The starting design is a 72-residue helical minibinder that lays its second and third helices against a helical face of bacterial ATP synthase subunit delta. All structures here are computed, and every verdict on binding comes from a prediction rather than a measurement.

Target sequence: MAELATLARPYANAVFDIASEREALDRWSRMLTVASAAVAEPTVQAMIESPAVTDEQKAHGLIDVVRDELDDAGRRFLHTLAANKRLTLLPEIGTQFEALKAEAERVLDVEIASAVSLSNDELDRFTDALKHRYERDIQLSTVVDADLIGGARVRAGDTVVDGSVRGKLDKLAESLGRT

Starting design: MSLAEFARELRRLRRSLDDPRNRRRFDELVDELQKRFQRFIKRVIKNGGSSDPEDRRIAREFEAALEIIRPD

Modelled complex:
Amino acid sequence: MAELATLARPYANAVFDIASEREALDRWSRMLTVASAAVAEPTVQAMIESPAVTDEQKAHGLIDVVRDELDDAGRRFLHTLAANKRLTLLPEIGTQFEALKAEAERVLDVEIASAVSLSNDELDRFTDALKHRYERDIQLSTVVDADLIGGARVRAGDTVVDGSVRGKLDKLAESLGRT
Amino acid sequence: MSLAEFARELRRLRRSLDDPRNRRRFDELVDELQKRFQRFIKRVIKNGGSSDPEDRRIAREFEAALEIIRPD
Repeated sequence: MAELATLARPYANAVFDIASEREALDRWSRMLTVASAAVAEPTVQAMIESPAVTDEQKAHGLIDVVRDELDDAGRRFLHTLAANKRLTLLPEIGTQFEALKAEAERVLDVEIASAVSLSNDELDRFTDALKHRYERDIQLSTVVDADLIGGARVRAGDTVVDGSVRGKLDKLAESLGRT
Repeated sequence: MSLAEFARELRRLRRSLDDPRNRRRFDELVDELQKRFQRFIKRVIKNGGSSDPEDRRIAREFEAALEIIRPD
């Protein structure tokens, strides 16, 4: 009998590759999360385990439960799992996918908007501080925005810090935790 | 190496994993099998899903070979 992680790994890696190629990691994360939650429901488990329900019917039943959360590729994936009798791997697949996604997101994209151009020394200092604080590689871009008050705004991923970042990187780090 | 050959070799090696050479070879075959399965699954999803009975048969062969590698 194979360990759950061993059986799940090829599936998780395959969908991670697809999601990476399509720049769709967040979409696939959401699809896998809702599908995994649906599989955990007792009624869905009873359907998946029923000898009276065909593999195709199991796929359609799960797709109906999650409805609009799946795109075409997500539905094809659930059909693939059902045909292989592996719908119960979905929680482990989701766990492995999130680990792969977290590793891929180690590069933190940062945009600095400031009222005036930043010097290379200032950019290097910001990059080093962000790298030290978050222990991630930084991909930095800059834009000049004359409407800013207080010097700069920093966007790191989906988080925005409004205000000066030149002297207070601790405040920046705290604000990034508040998305 | 065919999937049947993977399965036979994995069963043979599993019986004598005390030998480090057999353990190393076992681990190599497991890694290769998982990589092949990953590529197959990716292709199936990209090509419109797995309604094709041949694809389902191939997937079951991969999974049967992977079942051999597990401690129970």

On the binder's second helix, Phe37, Ile41 and Ile45 form a nonpolar stripe across target Pro10, Tyr11, Ala14, Ile18 and Phe77. Beside it, Gln34 hydrogen-bonds to the backbone of target Thr6, while Lys42 and Lys46 form salt bridges with target Glu21. The following loop passes target Thr80. On the third helix, Glu63 and Glu67 pair with target Arg86, and the binder's tail reaches target Glu3. Mutations always refer to the binder, and each design is built on and compared with the working design, the best so far.

## Design 1

With p.Phe37Leu + p.Lys46Asp + p.Ser50Ala, predicted binding is much weaker. Leu37 keeps target Pro10 but loses the contact the aromatic ring made with Tyr11. Asp46 gives up target Ile18 and Glu21 to pair with Arg22, and Ala50 shifts from target Thr80 to His79. Thinner packing in the stripe is a plausible cost, though no mutation is isolated.

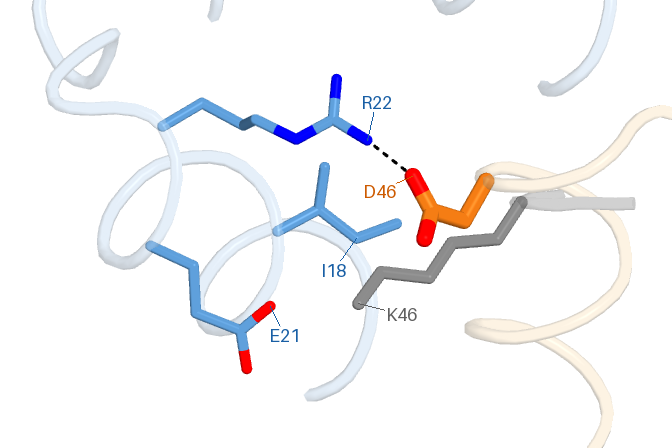
Binder p.Lys46Asp beside target Ile18, Glu21 and Arg22, with the old side chain gray, the new one orange and the target's residues blue. In every panel, a dashed line is a polar contact in that particular model; the text goes by what most predictions agree on, which may be fewer bonds.

## Design 2

The predicted effect of p.Gln34Tyr + p.Gln38Tyr + p.Arg60Asp is strongly negative, and the binder can no longer be placed reliably. The glutamines had hydrogen-bonded to target Thr6 and Asp17, whereas Arg60 only grazed target Ala83. Two rigid rings may be too bulky this close to the target helix.

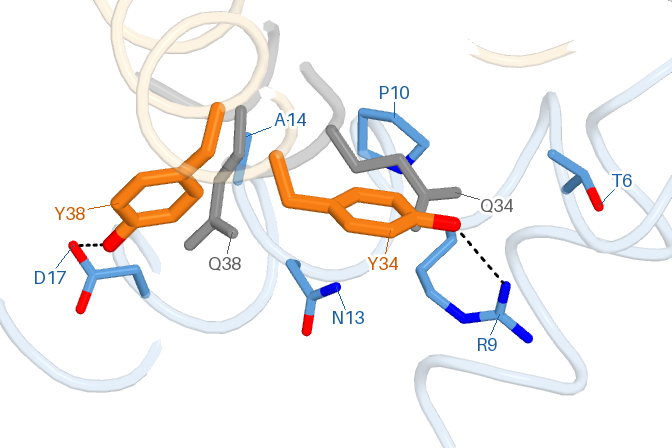
Binder p.Gln38Tyr and p.Gln34Tyr with target Thr6, Arg9, Pro10, Asn13, Ala14 and Asp17.

## Design 3

Predicted binding is stronger with p.Glu28His + p.Gln38Ala, and this becomes the working design. Binder position 28 has no lasting contact before or after. Ala38 keeps target Pro10 but drops Asn13, Ala14 and the hydrogen bond to Asp17, while binder Gln34 gains packing against target Arg9. A small, helix-favoring residue may let the helices settle together, although His28 could also contribute.

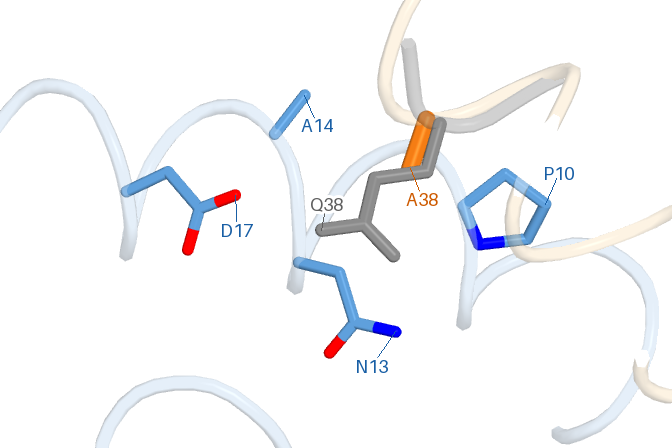
Binder p.Gln38Ala with target Pro10, Asn13, Ala14 and Asp17.

## Design 4

For p.Ile45Tyr + p.Gly48Ala + p.Ser50Gln, predicted binding is far weaker, with no dependable binding geometry. Ile45 had rested on target Ile18 and Phe77, Gly48 near target Arg76, and Ser50 on target Thr80. All three replacements add bulk around the end of the second helix, which may crowd it.

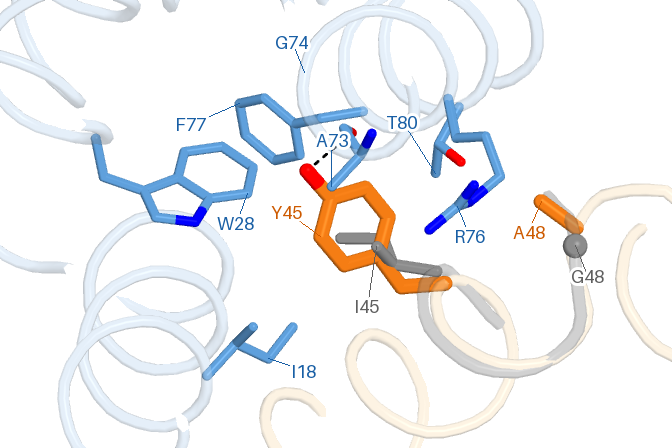
Binder p.Ile45Tyr and p.Gly48Ala among target Ile18, Trp28, Ala73, Arg76, Phe77 and Thr80.

## Design 5

The combination p.Gln34Glu + p.Ile41Leu + p.Lys46Glu leaves predicted binding about the same and is not kept. Glu34 trades its hydrogen bond for a salt bridge with target Arg9. Leu41 holds target Pro10 and Tyr11 but loses Ala14. Glu46 touches target Ile18 and puts a like charge near Glu21, and binder Glu63 loses its hydrogen bond to target Tyr11. Gains and losses may cancel.

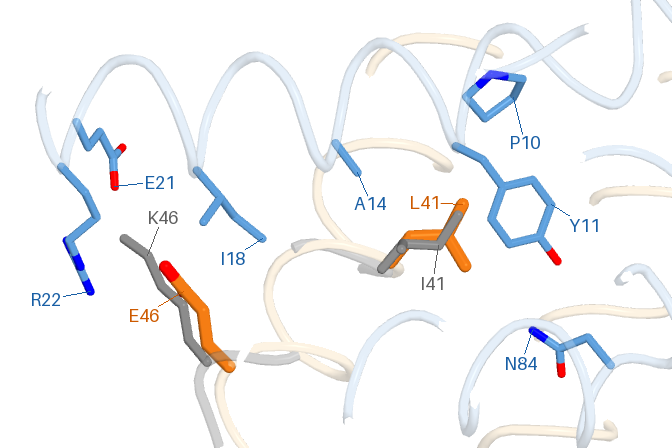
Binder p.Ile41Leu and p.Lys46Glu with target Pro10, Tyr11, Ala14, Ile18, Glu21 and Arg22.

## Design 6

Introducing p.Ala38Gly + p.Ile41Tyr + p.Arg70Met has a large negative predicted effect and leaves the binder's position uncertain. Glycine removes the methyl group that met target Pro10 and tends to destabilize helices. Tyrosine may overfill the space by target Tyr11 and Ala14, and methionine cannot keep the salt bridge to target Glu3.

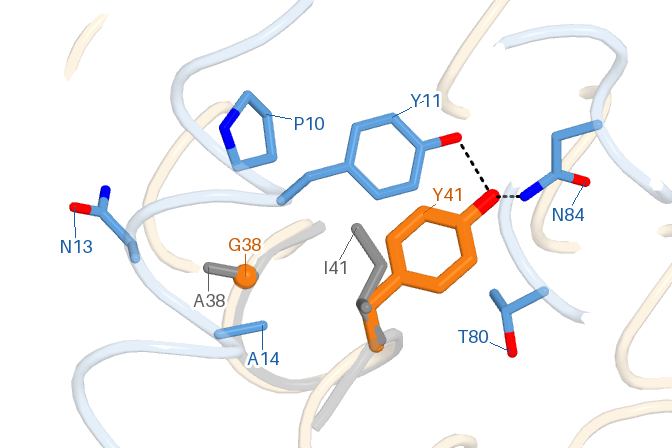
Binder p.Ile41Tyr and p.Ala38Gly with target Pro10, Tyr11, Asn13 and Ala14.

## Design 7

With p.Phe37Val + p.Gly49Glu + p.Glu63Asp, predicted binding is much weaker, and no reliable complex emerges. Phe37 had covered target Pro10 and Tyr11, while Glu63 reached target Tyr11 and Arg86. Both replacements are shorter and may fall short of these partners. The loop also loses a flexible glycine near target Arg76 and Thr80.

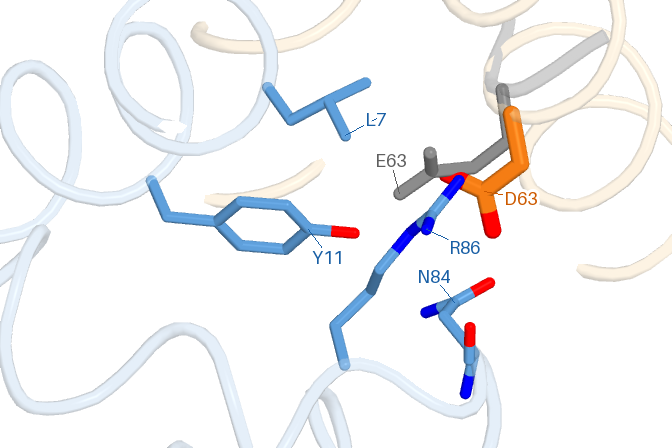
Binder p.Glu63Asp with target Leu7, Tyr11, Asn84 and Arg86.

## Design 8

The predicted effect of p.Ile41Leu + p.Lys46Glu + p.Ile69Leu is roughly neutral, so the working design stands. Leu41 and Glu46 sit as in design 5, and Leu69 only brushes target Thr6, against which isoleucine had packed. Even without the new Glu34 salt bridge, the charge reversal is tolerated, suggesting that binder Lys46 need not pair with target Glu21.

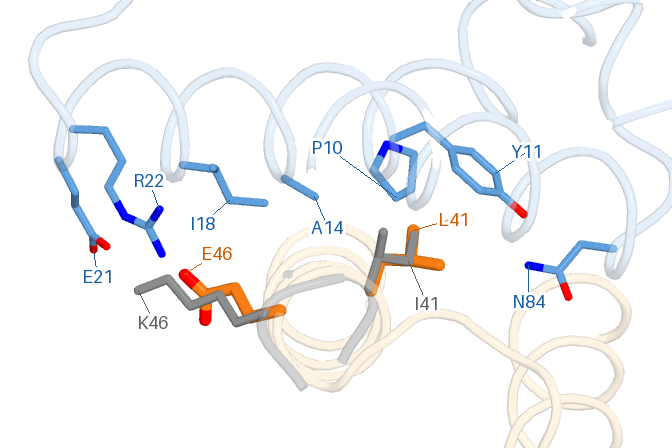
Binder p.Ile41Leu and p.Lys46Glu with target Pro10, Tyr11, Ala14, Ile18, Glu21 and Arg22.

## Design 9

Predicted binding is far weaker after p.Lys35Arg + p.Gly49Leu + p.Ile69Leu. Binder position 35 stays clear of the target, Leu69 again loosens its hold on target Thr6, and Leu49 gains packing against target His79. Since Leu69 was tolerated in design 8, suspicion falls on the loop, which may need glycine's backbone freedom more than an extra contact.

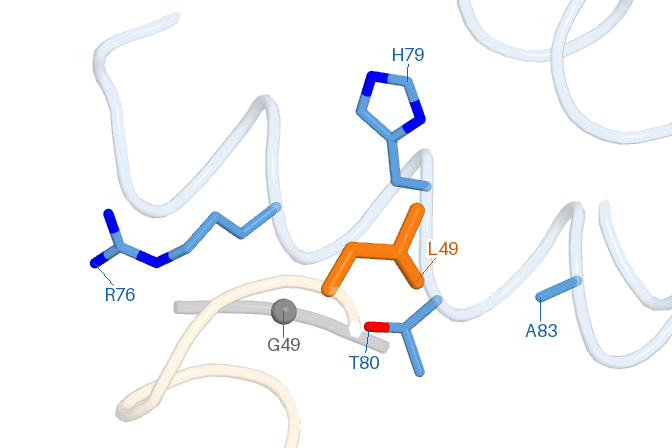
Binder p.Gly49Leu with target Arg76, His79, Thr80 and Ala83.

## Design 10

The set p.Lys42Met + p.Gly49Ala + p.Leu66Glu has a strongly negative predicted effect, with no trustworthy placement. Lys42 had laid its chain along target Asp17 and Ile18 and paired with Glu21, which methionine cannot do. Glu66 brings charge near nonpolar target Leu7 and Pro10, and the loop glycine is again replaced. Any of these could be responsible.

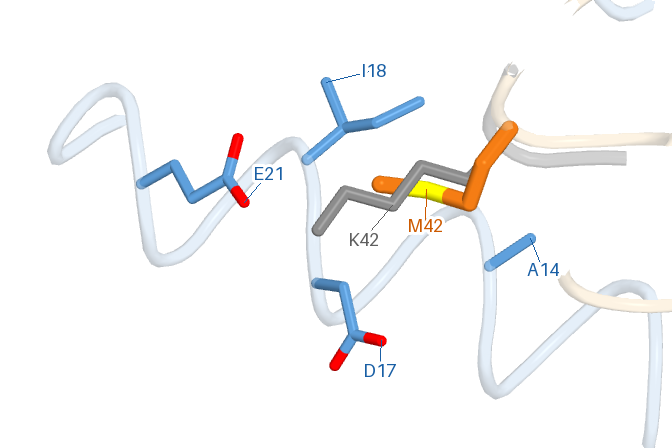
Binder p.Lys42Met with target Ala14, Asp17, Ile18 and Glu21.

## Design 11

For p.Ile45Tyr + p.Ser50Thr + p.Ile69His, predicted binding is weaker. Tyr45 keeps target Ile18 and Phe77, extends to Trp28 and hydrogen-bonds to the backbone of Ala73. His69 still meets target Thr6. However, Thr50 leaves target Thr80, and binder Glu63 loses its hydrogen bond to target Tyr11 and its packing against Arg86. The larger ring may fit at the expense of contacts elsewhere.

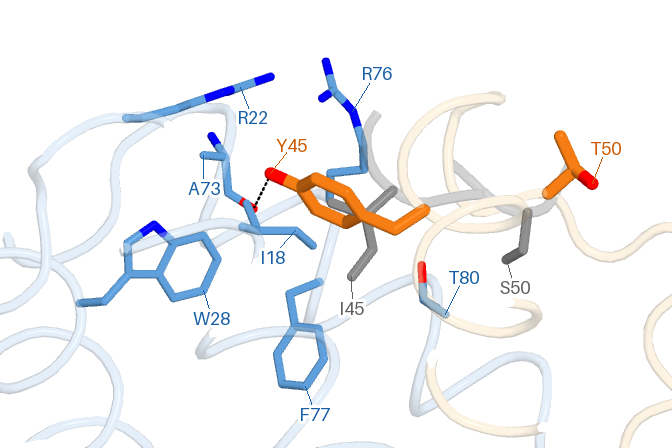
Binder p.Ile45Tyr and p.Ser50Thr with target Ile18, Trp28, Ala73, Arg76, Phe77 and Thr80.

## Design 12

With p.Gln34Asn + p.Ala59Gln + p.Arg70His, the predicted effect is strongly negative. Asn34, one carbon shorter, loses the hydrogen bond to target Thr6 and hardly reaches Arg9 and Pro10. Gln59 adds hydrogen bonds to target Tyr11 and Asn84, while His70 touches target Glu3 and Thr6 without the salt bridge. The new bonds may not repay the cost of stripping water from polar groups.

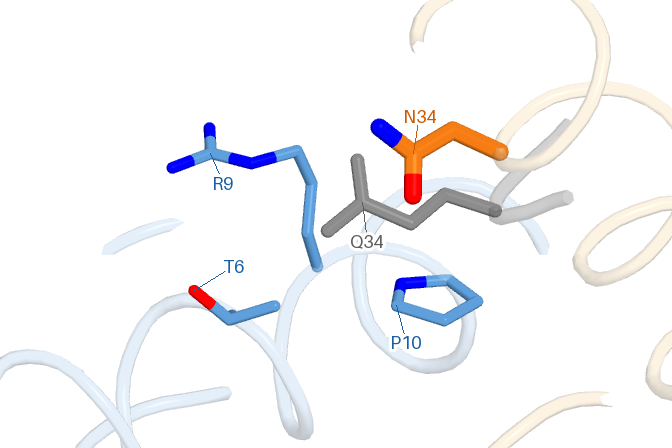
Binder p.Gln34Asn with target Thr6, Arg9 and Pro10.

## Design 13

Predicted binding is weaker with p.Lys42Tyr + p.Lys46Arg + p.Arg70Ser. Tyr42 keeps the packing but turns the salt bridge with target Glu21 into a hydrogen bond. Arg46 retains its own bridge, though close to the like charge of target Arg22, and Ser70 nearly loses target Glu3. Poorer charge pairing and less coverage by the tail could both contribute.

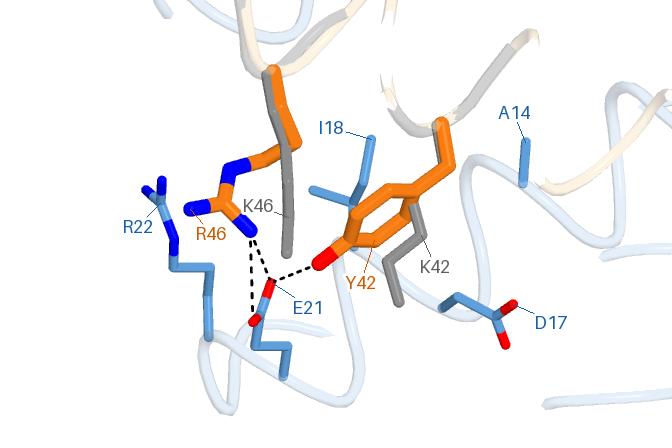
Binder p.Lys42Tyr and p.Lys46Arg with target Asp17, Ile18, Glu21 and Arg22.

## Design 14

The mutations p.Arg39Thr + p.Ala65Ile + p.Ile69Leu leave predicted binding essentially unchanged and are not carried forward. Binder positions 39 and 65 make no lasting target contact in either form. Leu69 again slackens against target Thr6, so this edge contact seems to matter little.

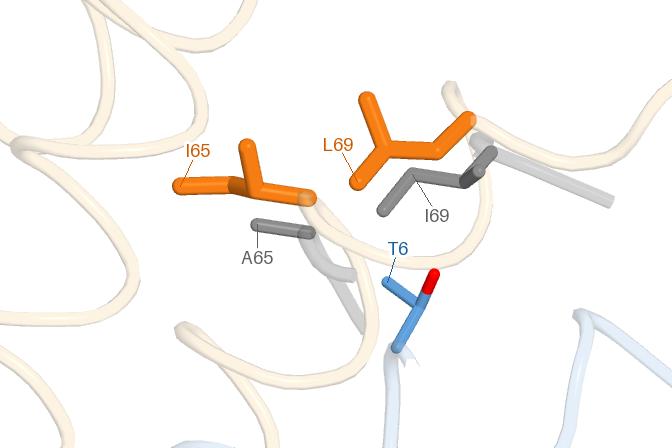
Binder p.Ile69Leu and p.Ala65Ile, shown with target Thr6.

## Design 15

Combining p.Ile41Leu + p.Gly49Asp + p.Leu66Tyr makes predicted binding much weaker. Leu41 sits as it did in designs 5 and 8. Asp49 has no stable target contact, and Tyr66 packs against target Thr6 and Pro10 while binder Ile69 loses Thr6. All four replacements of Gly49 have now accompanied large losses, which points to the loop, though none was tested alone.

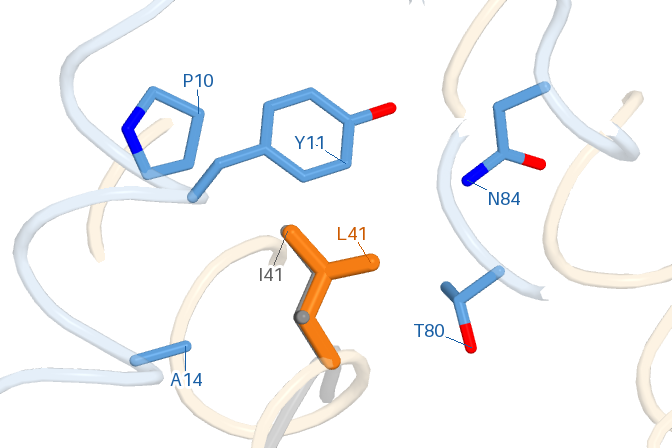
Binder p.Ile41Leu with target Pro10, Tyr11, Ala14, Thr80 and Asn84.

## Design 16

The pair p.Gln34Trp + p.Ser50Met has a large negative predicted effect, and the binder finds no convincing position. Gln34 had fitted against target Thr6, Arg9 and Pro10, and Ser50 against target Thr80. As in designs 2 and 4, these sites may lack room for bulkier side chains.

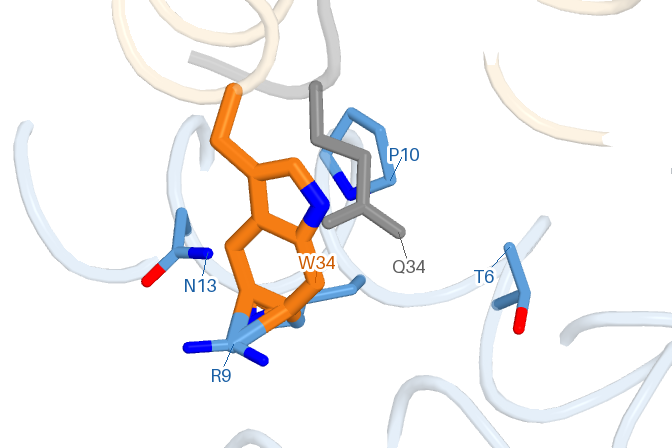
Binder p.Gln34Trp with target Thr6, Arg9, Pro10 and Asn13.

## Design 17

With p.Ile41Leu + p.Ser50Ala + p.Asp55Ala, predicted binding is stronger, giving a new working design. Leu41 covers target Pro10 and Tyr11, Ala50 stays on target Thr80, and position 55 remains off the interface. Binder Ile45 gains target Thr80, and Lys46 regains target Ile18. The helix end may seat more snugly, but no single mutation can be credited. Ala50 was also in design 1, so that loss more likely came from its companions.

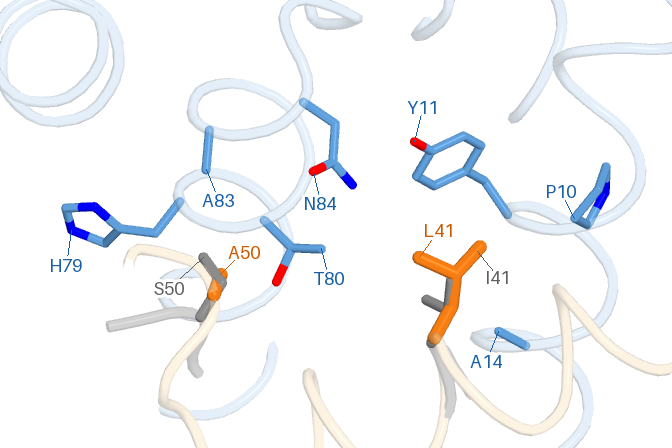
Binder p.Ile41Leu and p.Ser50Ala with target Pro10, Tyr11, Ala14, His79 and Thr80.

## Design 18

The predicted effect of p.Arg60Glu + p.Ala65Val + p.Arg70Leu is positive, and all three are kept. Binder positions 60 and 65 have no persistent target contact. Leu70 gives up the salt bridge to target Glu3 but packs against both Glu3 and Leu7, and binder Ala50 adds target His79. Covering a nonpolar patch may be worth more than an exposed ion pair, though the other mutations could help indirectly.

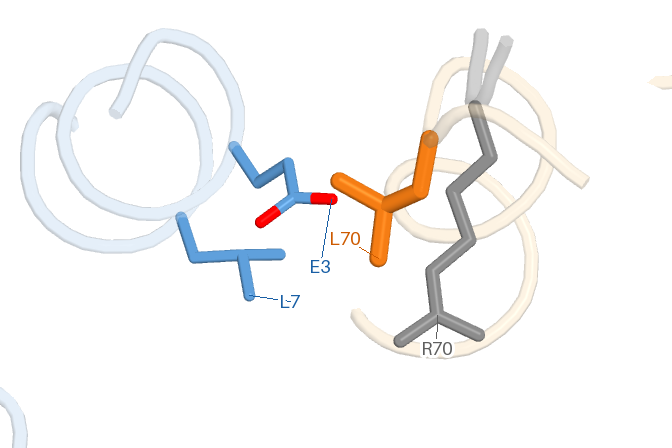
Binder p.Arg70Leu with target Glu3 and Leu7.

## What the target wants

Design 18 is the best overall, carrying the mutations of designs 3, 17 and 18. Its interface is modelled with confidence, and its predicted binding is far stronger than the starting design's.

Final design: MSLAEFARELRRLRRSLDDPRNRRRFDHLVDELQKRFARFLKRVIKNGGASDPEARRIAEEFEAVLEIILPD

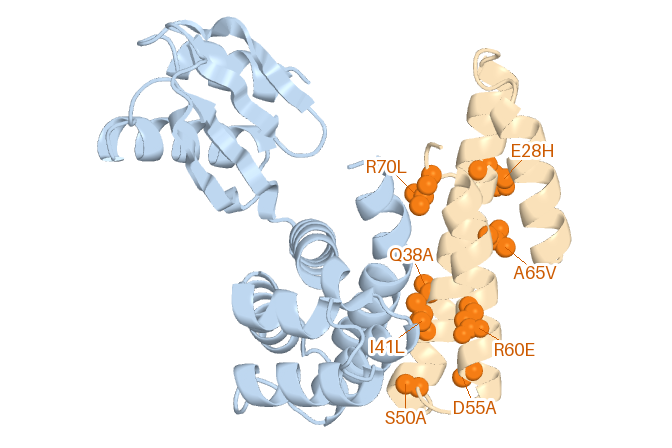
The whole final complex, with the target pale blue, the binder pale orange and side chains that differ from the start as orange spheres.

Because mutations came in groups, preferences at single positions are inferences. The predictions favor a nonpolar stripe on the binder: aromatic Phe37 and aliphatic Leu41 over target Pro10 and Tyr11, and Ile45 against target Ile18, Phe77 and Thr80. They favor small residues where the chains come close, namely alanine at binder positions 38 and 50, with glycine kept at 49.

Around this core, they favor polar side chains with enough reach: glutamine or glutamate at 34 by target Arg9, Lys42 for target Glu21, and Glu63 for target Tyr11 and Arg86, backed by the untested Glu67. Leucine at 70 appears to suit target Leu7, while positions 46 and 69 allow some variation.

The predictions argue against shrinking Phe37, replacing Gly49, shortening the side chains at 34 or 63, and adding bulk at 50 or aromatic rings at 34, 38, 41 and 45. They favor a close fit over extra contacts bought with larger side chains.